The target is a hypoxanthine phosphoribosyltransferase from Bacteroidota, an enzyme of purine salvage. The site lies mostly in its C-terminal portion, where a short helix and adjoining loops mix hydrophobic and acidic side chains.

Target sequence: MLKVKDKEFELYLSERQLRERIQVLGGKLSEDYKSKDPVVLGVLNGAFMFLSDLMKEIDAPLQMAFIKIASYEATRSTGQVKEVIGLSMGIGDRHVIIVEDIVDTGRSMDYLIKKLKEHSPSSISVVSLLLKPEALESDVVVDYVGFEIPNKFVVGYGLDYDGYGRNLKEIYQLK

Starting binder, 70 residues: MTAEEYADRLATAIAEGKPEPGDIVEGLTAEQIREIERYALANPEKTPLTRKQLRRMFRYYERRAAKREQ

The predicted pose of the binder on its target:
Amino acid sequence: MLKVKDKEFELYLSERQLRERIQVLGGKLSEDYKSKDPVVLGVLNGAFMFLSDLMKEIDAPLQMAFIKIASYEATRSTGQVKEVIGLSMGIGDRHVIIVEDIVDTGRSMDYLIKKLKEHSPSSISVVSLLLKPEALESDVVVDYVGFEIPNKFVVGYGLDYDGYGRNLKEIYQLK
Amino acid sequence: MTAEEYADRLATAIAEGKPEPGDIVEGLTAEQIREIERYALANPEKTPLTRKQLRRMFRYYERRAAKREQ
């Protein structure tokens, strides 16, 4: 049992389980992308730890960068505006791999895919450590899934609760 | 393997909390996945998921299969 701020969590995915699954994902990506010279885009903040470990398992040439989806209030009538920050390299005619920590409703990923398509990449694939398939509300396809999990809150391994818990080495699930 | 056998294996994996039950239906066509869904929805007590949750899960598997067929 672990306490993060005002809530209690229990161990859900161990460091060993994460490592072994990431090795499988890395092997699949190595095979599928061996001749494609992909651009890997890690989505901050949550994916930083997963991306770091995943890169160690891909035996193929690639370029990588971090990106962030930022939200801000524009005006009362327009509400919240989103933008992609950090896309400093060209992705035109490239094979793009988005790396995310979790996909639940799929709304943020749907937005990101639409924005990246504006740059005319050759392909876009999604790698997510966690997927909540029962929570999906969009048509997003996650091409490489680490773990399909129930619709429960999780923390650790980059995932946070109110900014805390990202540095935990394992994934914990709300009690 | 029949659609019923796939549905039974999938339900077992979900009930046991396996991390990637979708692997069971990987490589199948969208049409095969729709047939499996019909069997799964006919036996909802075999998983801890609601009917709505099962439909969302199968919608995801179907879309994944459709993307691979392109």
């Amino acid at each position: 049992m672990l306490k993060v701020k005002d809530k209690e969590f229990e161990l859900y995915l161990s460091e060993r389980q994460l490592r072994e699954r990431i090795q499988v994902l890395g092997g699949k990506l190595s095979e599928d992308y061996k001749s494609k010279d992909p651009v890997v885009l890690g989505v901050l903040n949550g994916a930083f730890m997963f991306l770091s470990d995943l890169m160690k398992e891909i035996d193929a040439p690639l370029q990588m960068a971090f990106i962030k989806i930022a939200s801000y209030e524009a005006t009362r009538s327009t509400g919240q505006v989103k933008e992609v920050i950090g896309l400093s390299m060209g992705i035109g005619d490239r094979h793009v791999i988005i790396v995310e920590d979790i996909v639940d409703t799929g709304r943020s990923m749907d937005y990101l895919i639409k924005k990246l398509k504006e740059h005319s990449p050759s392909s876009i694939s999604v790698v997510s450590l966690l997927l909540k398939p029962e929570a999906l509300e969009s048509d997003v396809v996650v091409d490489y899934v680490g773990f399909e999990i129930p619709n429960k809150f999780v923390v650790g391994y980059g995932l946070d609760y109110d900014g805390y818990g990202r540095n935990l080495k394992e994934i914990y699930q709300l009690k | 393997m029949t659609a019923e056998e796939y549905a039974d294996r999938l339900a077992t994996a979900i009930a046991e909390g396996k991390p990637e039950p979708g692997d069971i239906v990987e490589g199948l066509t969208a049409e095969q996945i729709r047939e499996i869904e019909r069997y799964a929805l006919a036996n909802p007590e075999k998983t801890p998921l609601t009917r709505k949750q099962l439909r969302r899960m199968f919608r995801y598997y179907e879309r994944r299969a459709a993307k691979r067929e392109q």

Nothing here is measured in a lab: the structures are predicted, and each effect is called from a model's assessment of the interface. Each mutant is built on and compared with the best design so far, which I call the template. Edited residues always belong to the binder.

The first mutant has asparagine in place of Arg64, which lies in the binder's fourth helix against the target's Val141. The predicted effect of this edit on binding is negative. The model finds no convincing placement for the mutant. Arginine's long hydrocarbon stem can cover a valine, and the short, polar asparagine probably cannot.

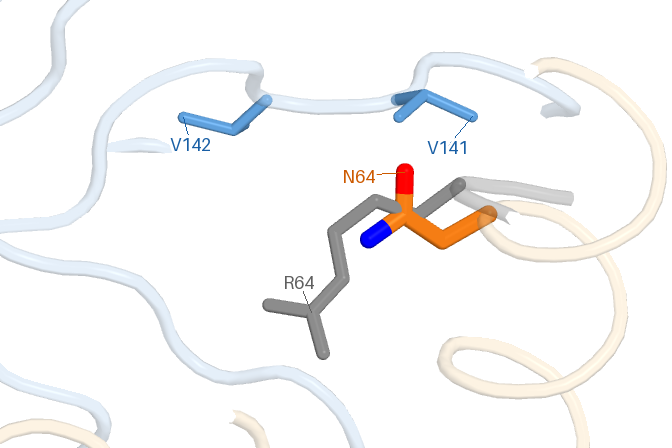
Asparagine in place of Arg64 near the target's Val141 and Val142, with the old side chain gray, the new one orange and target residues blue. These views use one predicted model apiece and draw its polar contacts as dashes; only those that persist from model to model count as bonds in the text.

Next come glutamates in place of both Gln53 and Arg64. Gln53, in the same helix, touches and hydrogen-bonds to the target's Glu134. Introduced into the binder, the pair gives a predicted affinity that is compromised. No reliable complex emerges. Repulsion between Glu53 and the target's Glu134 is plausible, but losing Arg64 could also account for it.

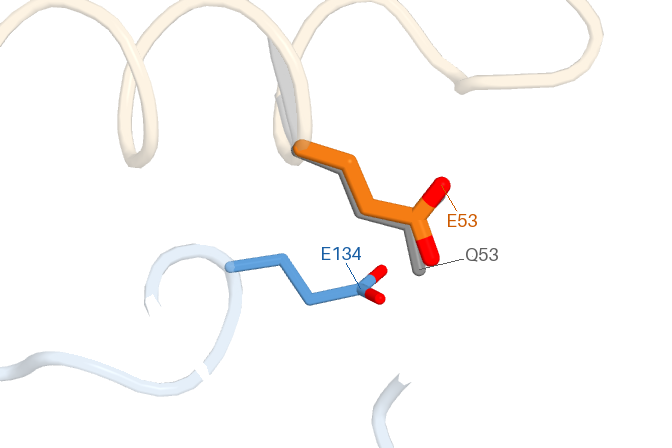
Glutamate in place of Gln53, laid onto the template's pose beside the target's Glu134.

Another mutant combines asparagine in place of Asp23 with phenylalanine in place of Tyr61. Asp23, in the second helix, only grazes the target's Arg21, while Tyr61, in the fourth, lies against the target's Glu148 and hydrogen-bonds to it. Introduced into the template, these edits produce a predicted loss in binding. The docking is uncertain. Phenylalanine lacks the hydroxyl for that bond, though neither edit is tested alone.

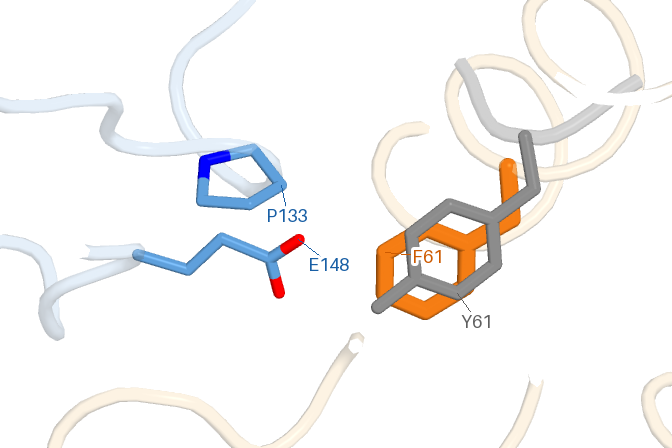
Phenylalanine in place of Tyr61, with the target's Pro133 and Glu148.

Now take leucine in place of Arg64, the residue covering the target's Val141. Seemingly, this mutant's predicted affinity is about the same as the template's. Leucine also rests on Val141, which suggests that this spot uses arginine's hydrocarbon more than its charge. The template stays.

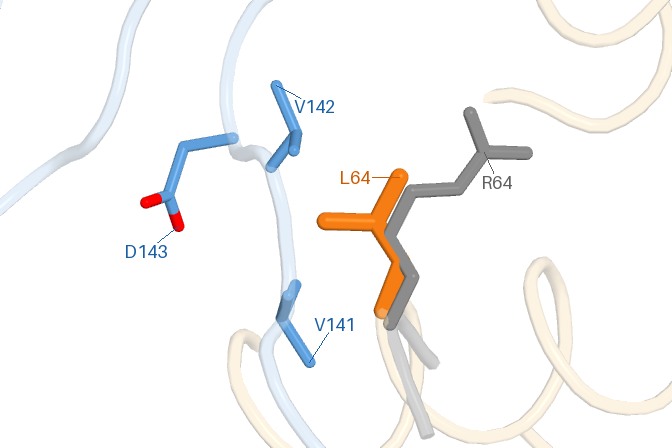
Leucine in place of Arg64, with the target's Val141, Val142 and Asp143.

One turn along the helix comes glutamate in place of Lys67, which touches the target's Val141 and forms a salt bridge with its Asp143. Taken alone, this mutant may well bind less tightly than the template, according to the model. It has no dependable pose. The likely cause is that a pair of opposite charges becomes two neighboring acids.

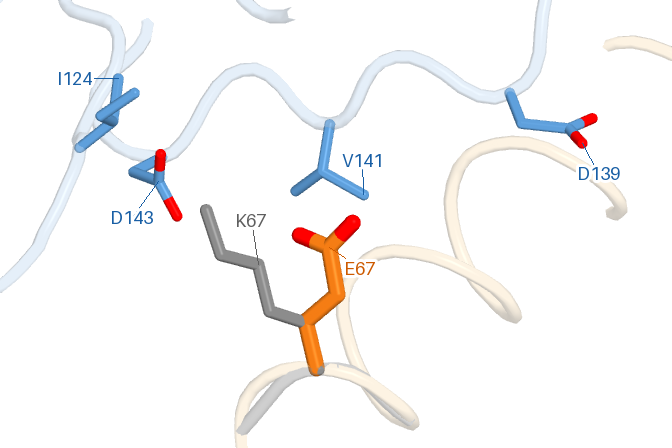
Glutamate in place of Lys67, laid onto the template's pose near the target's Val141 and Asp143.

Asparagine in place of Asp23 returns, now with phenylalanine in place of Leu49, a loop residue. The old side chains just brush the target's Arg21 and Glu134, respectively. The computed effect on binding is roughly neutral. Asn23 meets the target's Glu148, Phe49 meets its Glu134, and the binder's Gly17 and Pro19 reach the strand at Tyr12 and Leu13. However, binder residues 19, 21 and 22 give up contacts with Glu148, so gains and losses may cancel. Neither edit is kept.

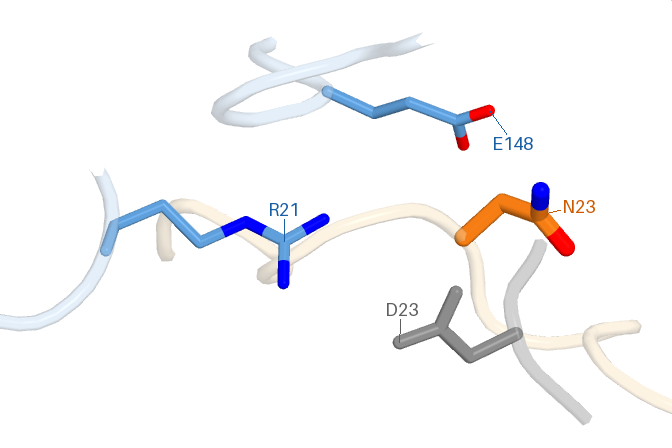
Asparagine in place of Asp23, with the target's Arg21 and Glu148.

The next mutant has arginine in place of Gly22 and glutamine in place of Asp23. Gly22 hydrogen-bonds through its backbone to the target's Glu148, and Asp23 sits at the fringe of its Arg21. Together, the edits give a predicted affinity that is about conserved. The pose is too uncertain to explain why, and the template is unchanged.

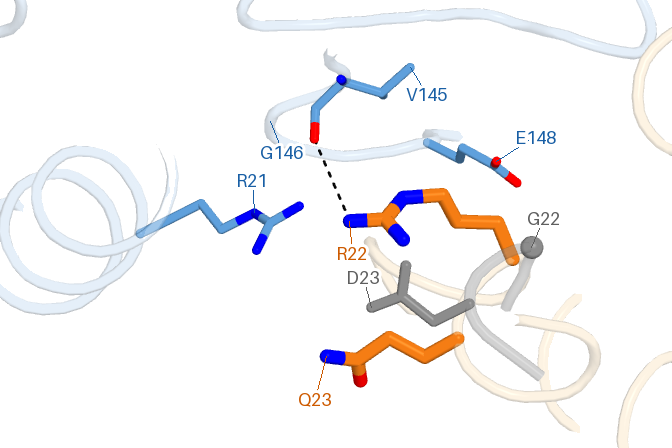
Arginine in place of Gly22 and glutamine in place of Asp23, near the target's Arg21, Gly146 and Glu148.

In the third helix comes alanine in place of Ile36, which has no steady contact with the target. Introduced into the template, it produces a predicted gain in binding. Ala36 makes no steady contact either, but the binder's Glu20 now rests on the target's Phe147. The smaller side chain may let the helices settle differently, though the contacts do not really explain the gain. This mutant becomes the template.

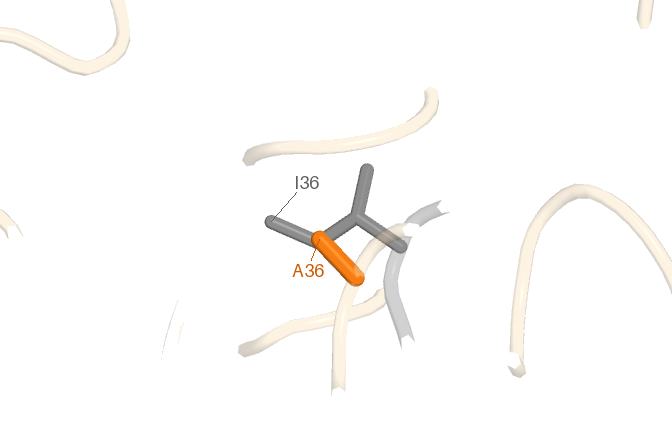
Alanine in place of Ile36, with no target residue close enough to draw.

Then comes arginine in place of Lys67. Here the lysine touches the target's Val141, pairs with its Asp143 and hydrogen-bonds to the backbone of its Ile124. Compared with the template's, this mutant's modelled affinity appears lower. No trustworthy pose results. The charge is preserved, so perhaps the broader guanidinium group fits poorly in this particular arrangement.

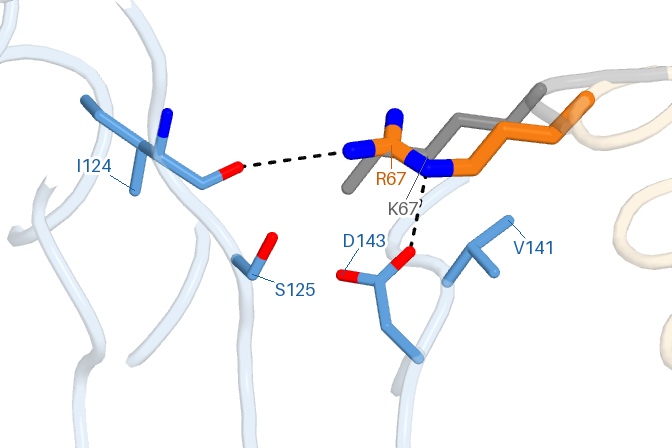
Arginine in place of Lys67, with the target's Ile124, Val141 and Asp143.

Two loop edits follow, lysine in place of Glu20 and arginine in place of Glu26. Glu20 forms a salt bridge with the target's Arg21 and touches its Phe147, while Glu26 pairs with its Lys28. By prediction, this mutant may well bind far less tightly than the template. The model cannot place it with confidence. Both edits put a positive charge where the target already offers one, so either could contribute.

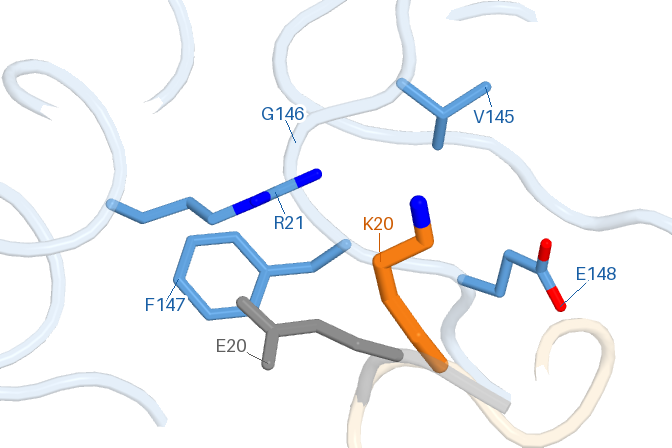
Lysine in place of Glu20, with the target's Arg21, Phe147 and Glu148.

Next is glutamate in place of Asp23, which in this template forms a salt bridge with the target's Arg21. The predicted effect on binding is negative. The complex is poorly defined. The edit adds only a methylene, so altered reach or local conformation is a likelier cause than charge.

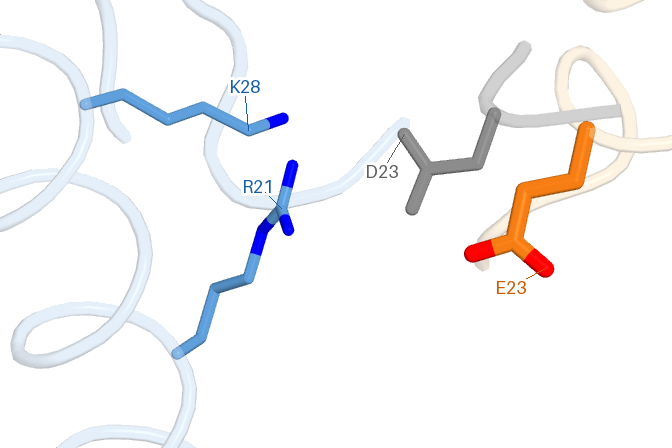
Glutamate in place of Asp23, with the target's Arg21 and Lys28.

Now consider asparagines in place of both Glu20 and Arg64. Glu20 engages the target's Arg21 and Phe147, and Arg64 covers its Val141. Introduced into the binder, the pair gives a predicted affinity that is greatly improved.

Asn20 stays on the target's Phe147, hydrogen-bonds to the backbone of Gly146 and Glu148, and takes over from the binder's Pro19 a main-chain pairing with Glu148. Asn64 has no steady contact. The salt bridges to the target's Arg21 and Lys28 disappear, while the binder's Leu49 and Arg56 settle against the target stretch from Glu134 to Leu136. A short amide, able to donate and accept hydrogen bonds, suits exposed backbone. Since Asn64 alone was unfavorable earlier, Asn20 is the likelier contributor, but it is never isolated. Both edits enter the template.

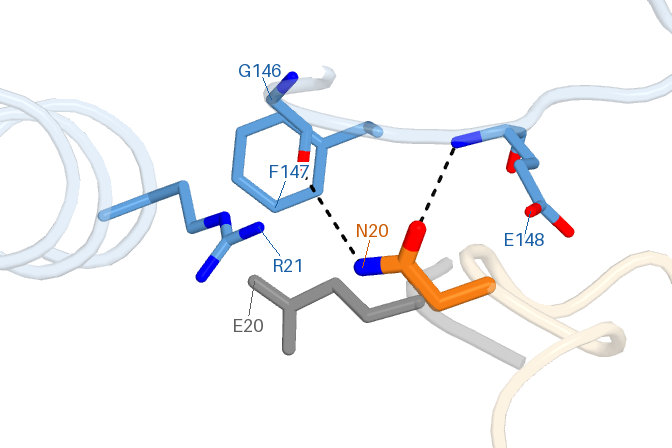
Asparagine in place of Glu20, with the target's Arg21, Gly146, Phe147 and Glu148.

The following mutant has aspartate in place of Asn20, which bonds to the target's backbone, and leucine in place of Gln53, which touches its Glu134. In the template, these edits produce a computed loss in binding. Leu53 still touches Glu134. Asp20 keeps its bonds to the backbone of Glu148, but loses the one to Gly146 and brings a negative charge close to that glutamate. The binder's Arg56 also slips off the target's Ala135 and Leu136. Charge repulsion is a reasonable suspect, although Leu53 may contribute.

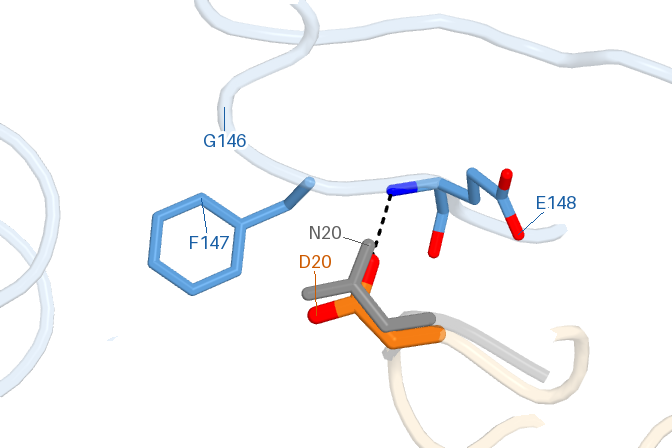
Aspartate in place of Asn20, with the target's Gly146, Phe147 and Glu148.

Another pairing puts tyrosine in place of Asn20, on the target's Gly146 to Glu148, and valine in place of Met57, which lies in the fourth helix against the target's Pro133 and Glu134. This mutant's predicted affinity looks far lower than the template's. Val57 retains methionine's partners. Tyr20 leaves the target's Phe147 and Gly146, spreads over Pro133 and Glu148 to Pro150, and hydrogen-bonds to Glu134. Meanwhile the binder's Pro19 loses the target's Leu13, and Gly22 loses its bond to Glu148. The large ring may displace the loop, though the shorter valine could matter too.

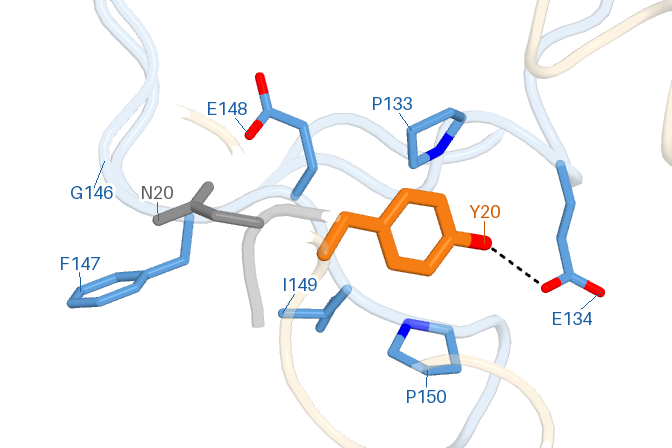
Tyrosine in place of Asn20, with the target's Pro133, Glu134 and Gly146 through Pro150.

Leucine in place of Gln53, beside the target's Glu134, next accompanies alanine in place of Arg56. That arginine lies along the target's Glu134, Ala135 and Leu136 and forms a salt bridge with Glu137. This mutant may well bind about as tightly as the template, the model suggests. Leu53 keeps the Glu134 contact, while Ala56 scarcely reaches it. The binder's Tyr60 gains packing and a hydrogen bond with the target's Glu148, possibly compensating. The edits are not carried forward.

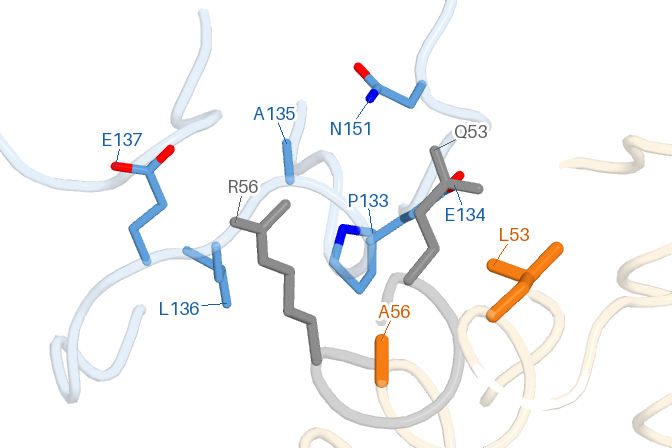
Alanine in place of Arg56 and leucine in place of Gln53, facing the target's Pro133 through Glu137.

Back in the loop come valine in place of Gly17 and alanine in place of Pro19. Gly17 makes a backbone hydrogen bond to the target's Tyr12, and Pro19 nestles against its Leu13 and Phe147. The predicted effect on binding is strongly negative. No credible pose remains. Glycine permits unusual backbone angles and proline supplies rigidity and a hydrophobic ring, so either change could upset the loop.

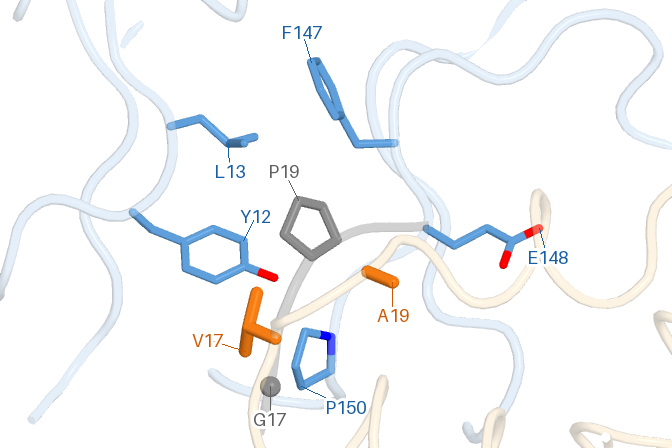
Valine in place of Gly17 and alanine in place of Pro19, laid onto the template's pose near the target's Tyr12, Leu13 and Phe147.

Then there is aspartate in place of Gly22, whose backbone bonds to the target's Glu148. Introduced into the binder, it gives a predicted affinity that is severely compromised. The placement is again unreliable. Arginine here was tolerated in an earlier double mutant, so an acid next to Glu148 seems a likelier problem than simply adding a side chain.

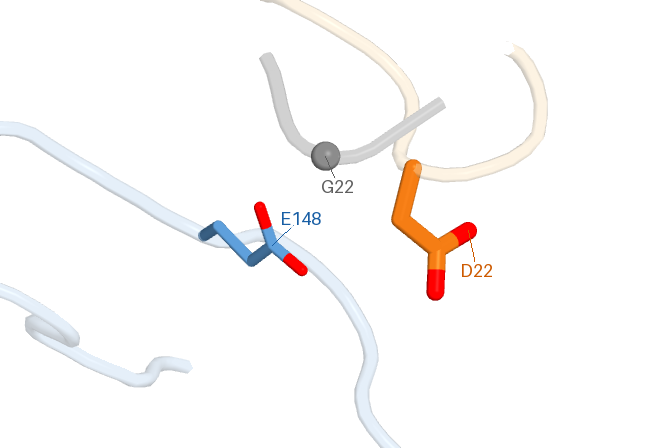
Aspartate in place of Gly22, laid onto the template's pose beside the target's Glu148.

Now phenylalanine in place of Tyr61 is combined with arginine in place of Lys67. Tyr61 touches and hydrogen-bonds to the target's Glu148, and Lys67 pairs with its Asp143. Introduced into the template, the edits produce a predicted gain in binding. Phe61 only skims Glu148, and the binder's Tyr60 takes over both the packing and the hydrogen bond. Arg67 rests on the target's Val141 without the salt bridge, and Asn20 loses its bond to Gly146. Arg67 may supply the cover that Arg64 once gave. Both edits appeared in unfavorable mutants earlier, so context evidently matters, and neither gets sole credit. Both are kept.

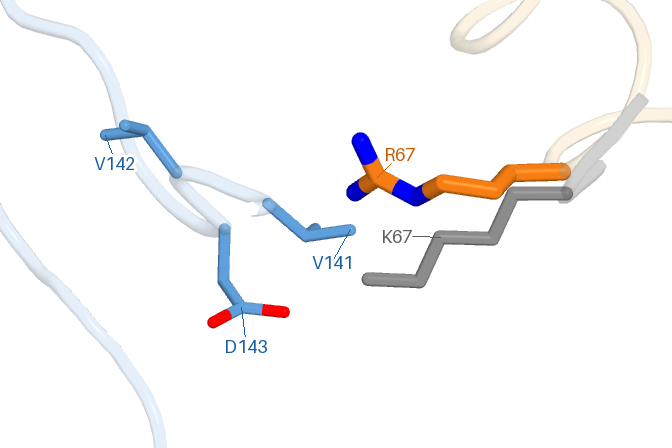
Arginine in place of Lys67, with the target's Val141, Val142 and Asp143.

That mutant is the best overall, with a confidently modelled interface and predicted binding far better than the start's. It carries Asn20, Ala36, Phe61, Asn64 and Arg67.

Final sequence: MTAEEYADRLATAIAEGKPNPGDIVEGLTAEQIREAERYALANPEKTPLTRKQLRRMFRYFERNAARREQ

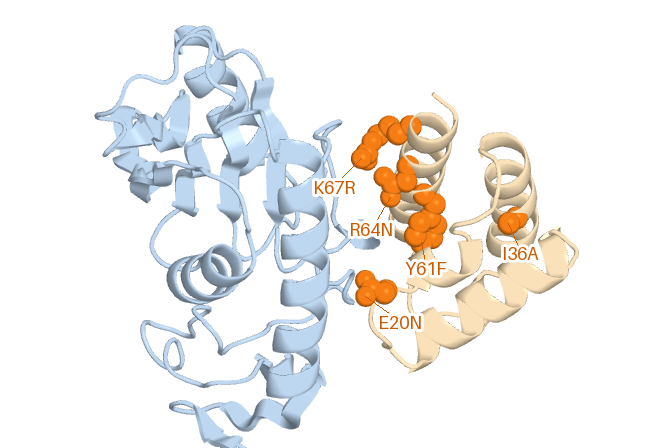
The final complex, with the target pale blue, the binder pale orange and side chains that differ from the start as orange spheres.

The predictions favor a binder that surrounds the target's Phe147 and Glu148. On one side, binder Gly17 and Pro19 meet the target's Tyr12, Leu13 and Phe147, a small neutral amide at 20 bonds to the backbone of Glu148, and Pro21 and Gly22 engage the same glutamate. On the other, binder Met57 and Tyr60 cover the surface around the target's Pro133, with the tyrosine hydroxyl reaching Glu148. The target's Val141 seems to suit a side chain with substantial hydrocarbon, from binder position 64 or 67. Binder position 53 appears to accept glutamine or leucine, and the salt bridge from Arg56 looks dispensable.

The predictions argue against acids at binder positions 22 and 67 and, less certainly because the edits came in pairs, against an acid at 53, a charged or bulky residue at 20, and replacing Gly17 and Pro19 together. They also favor alanine at 36, away from the interface.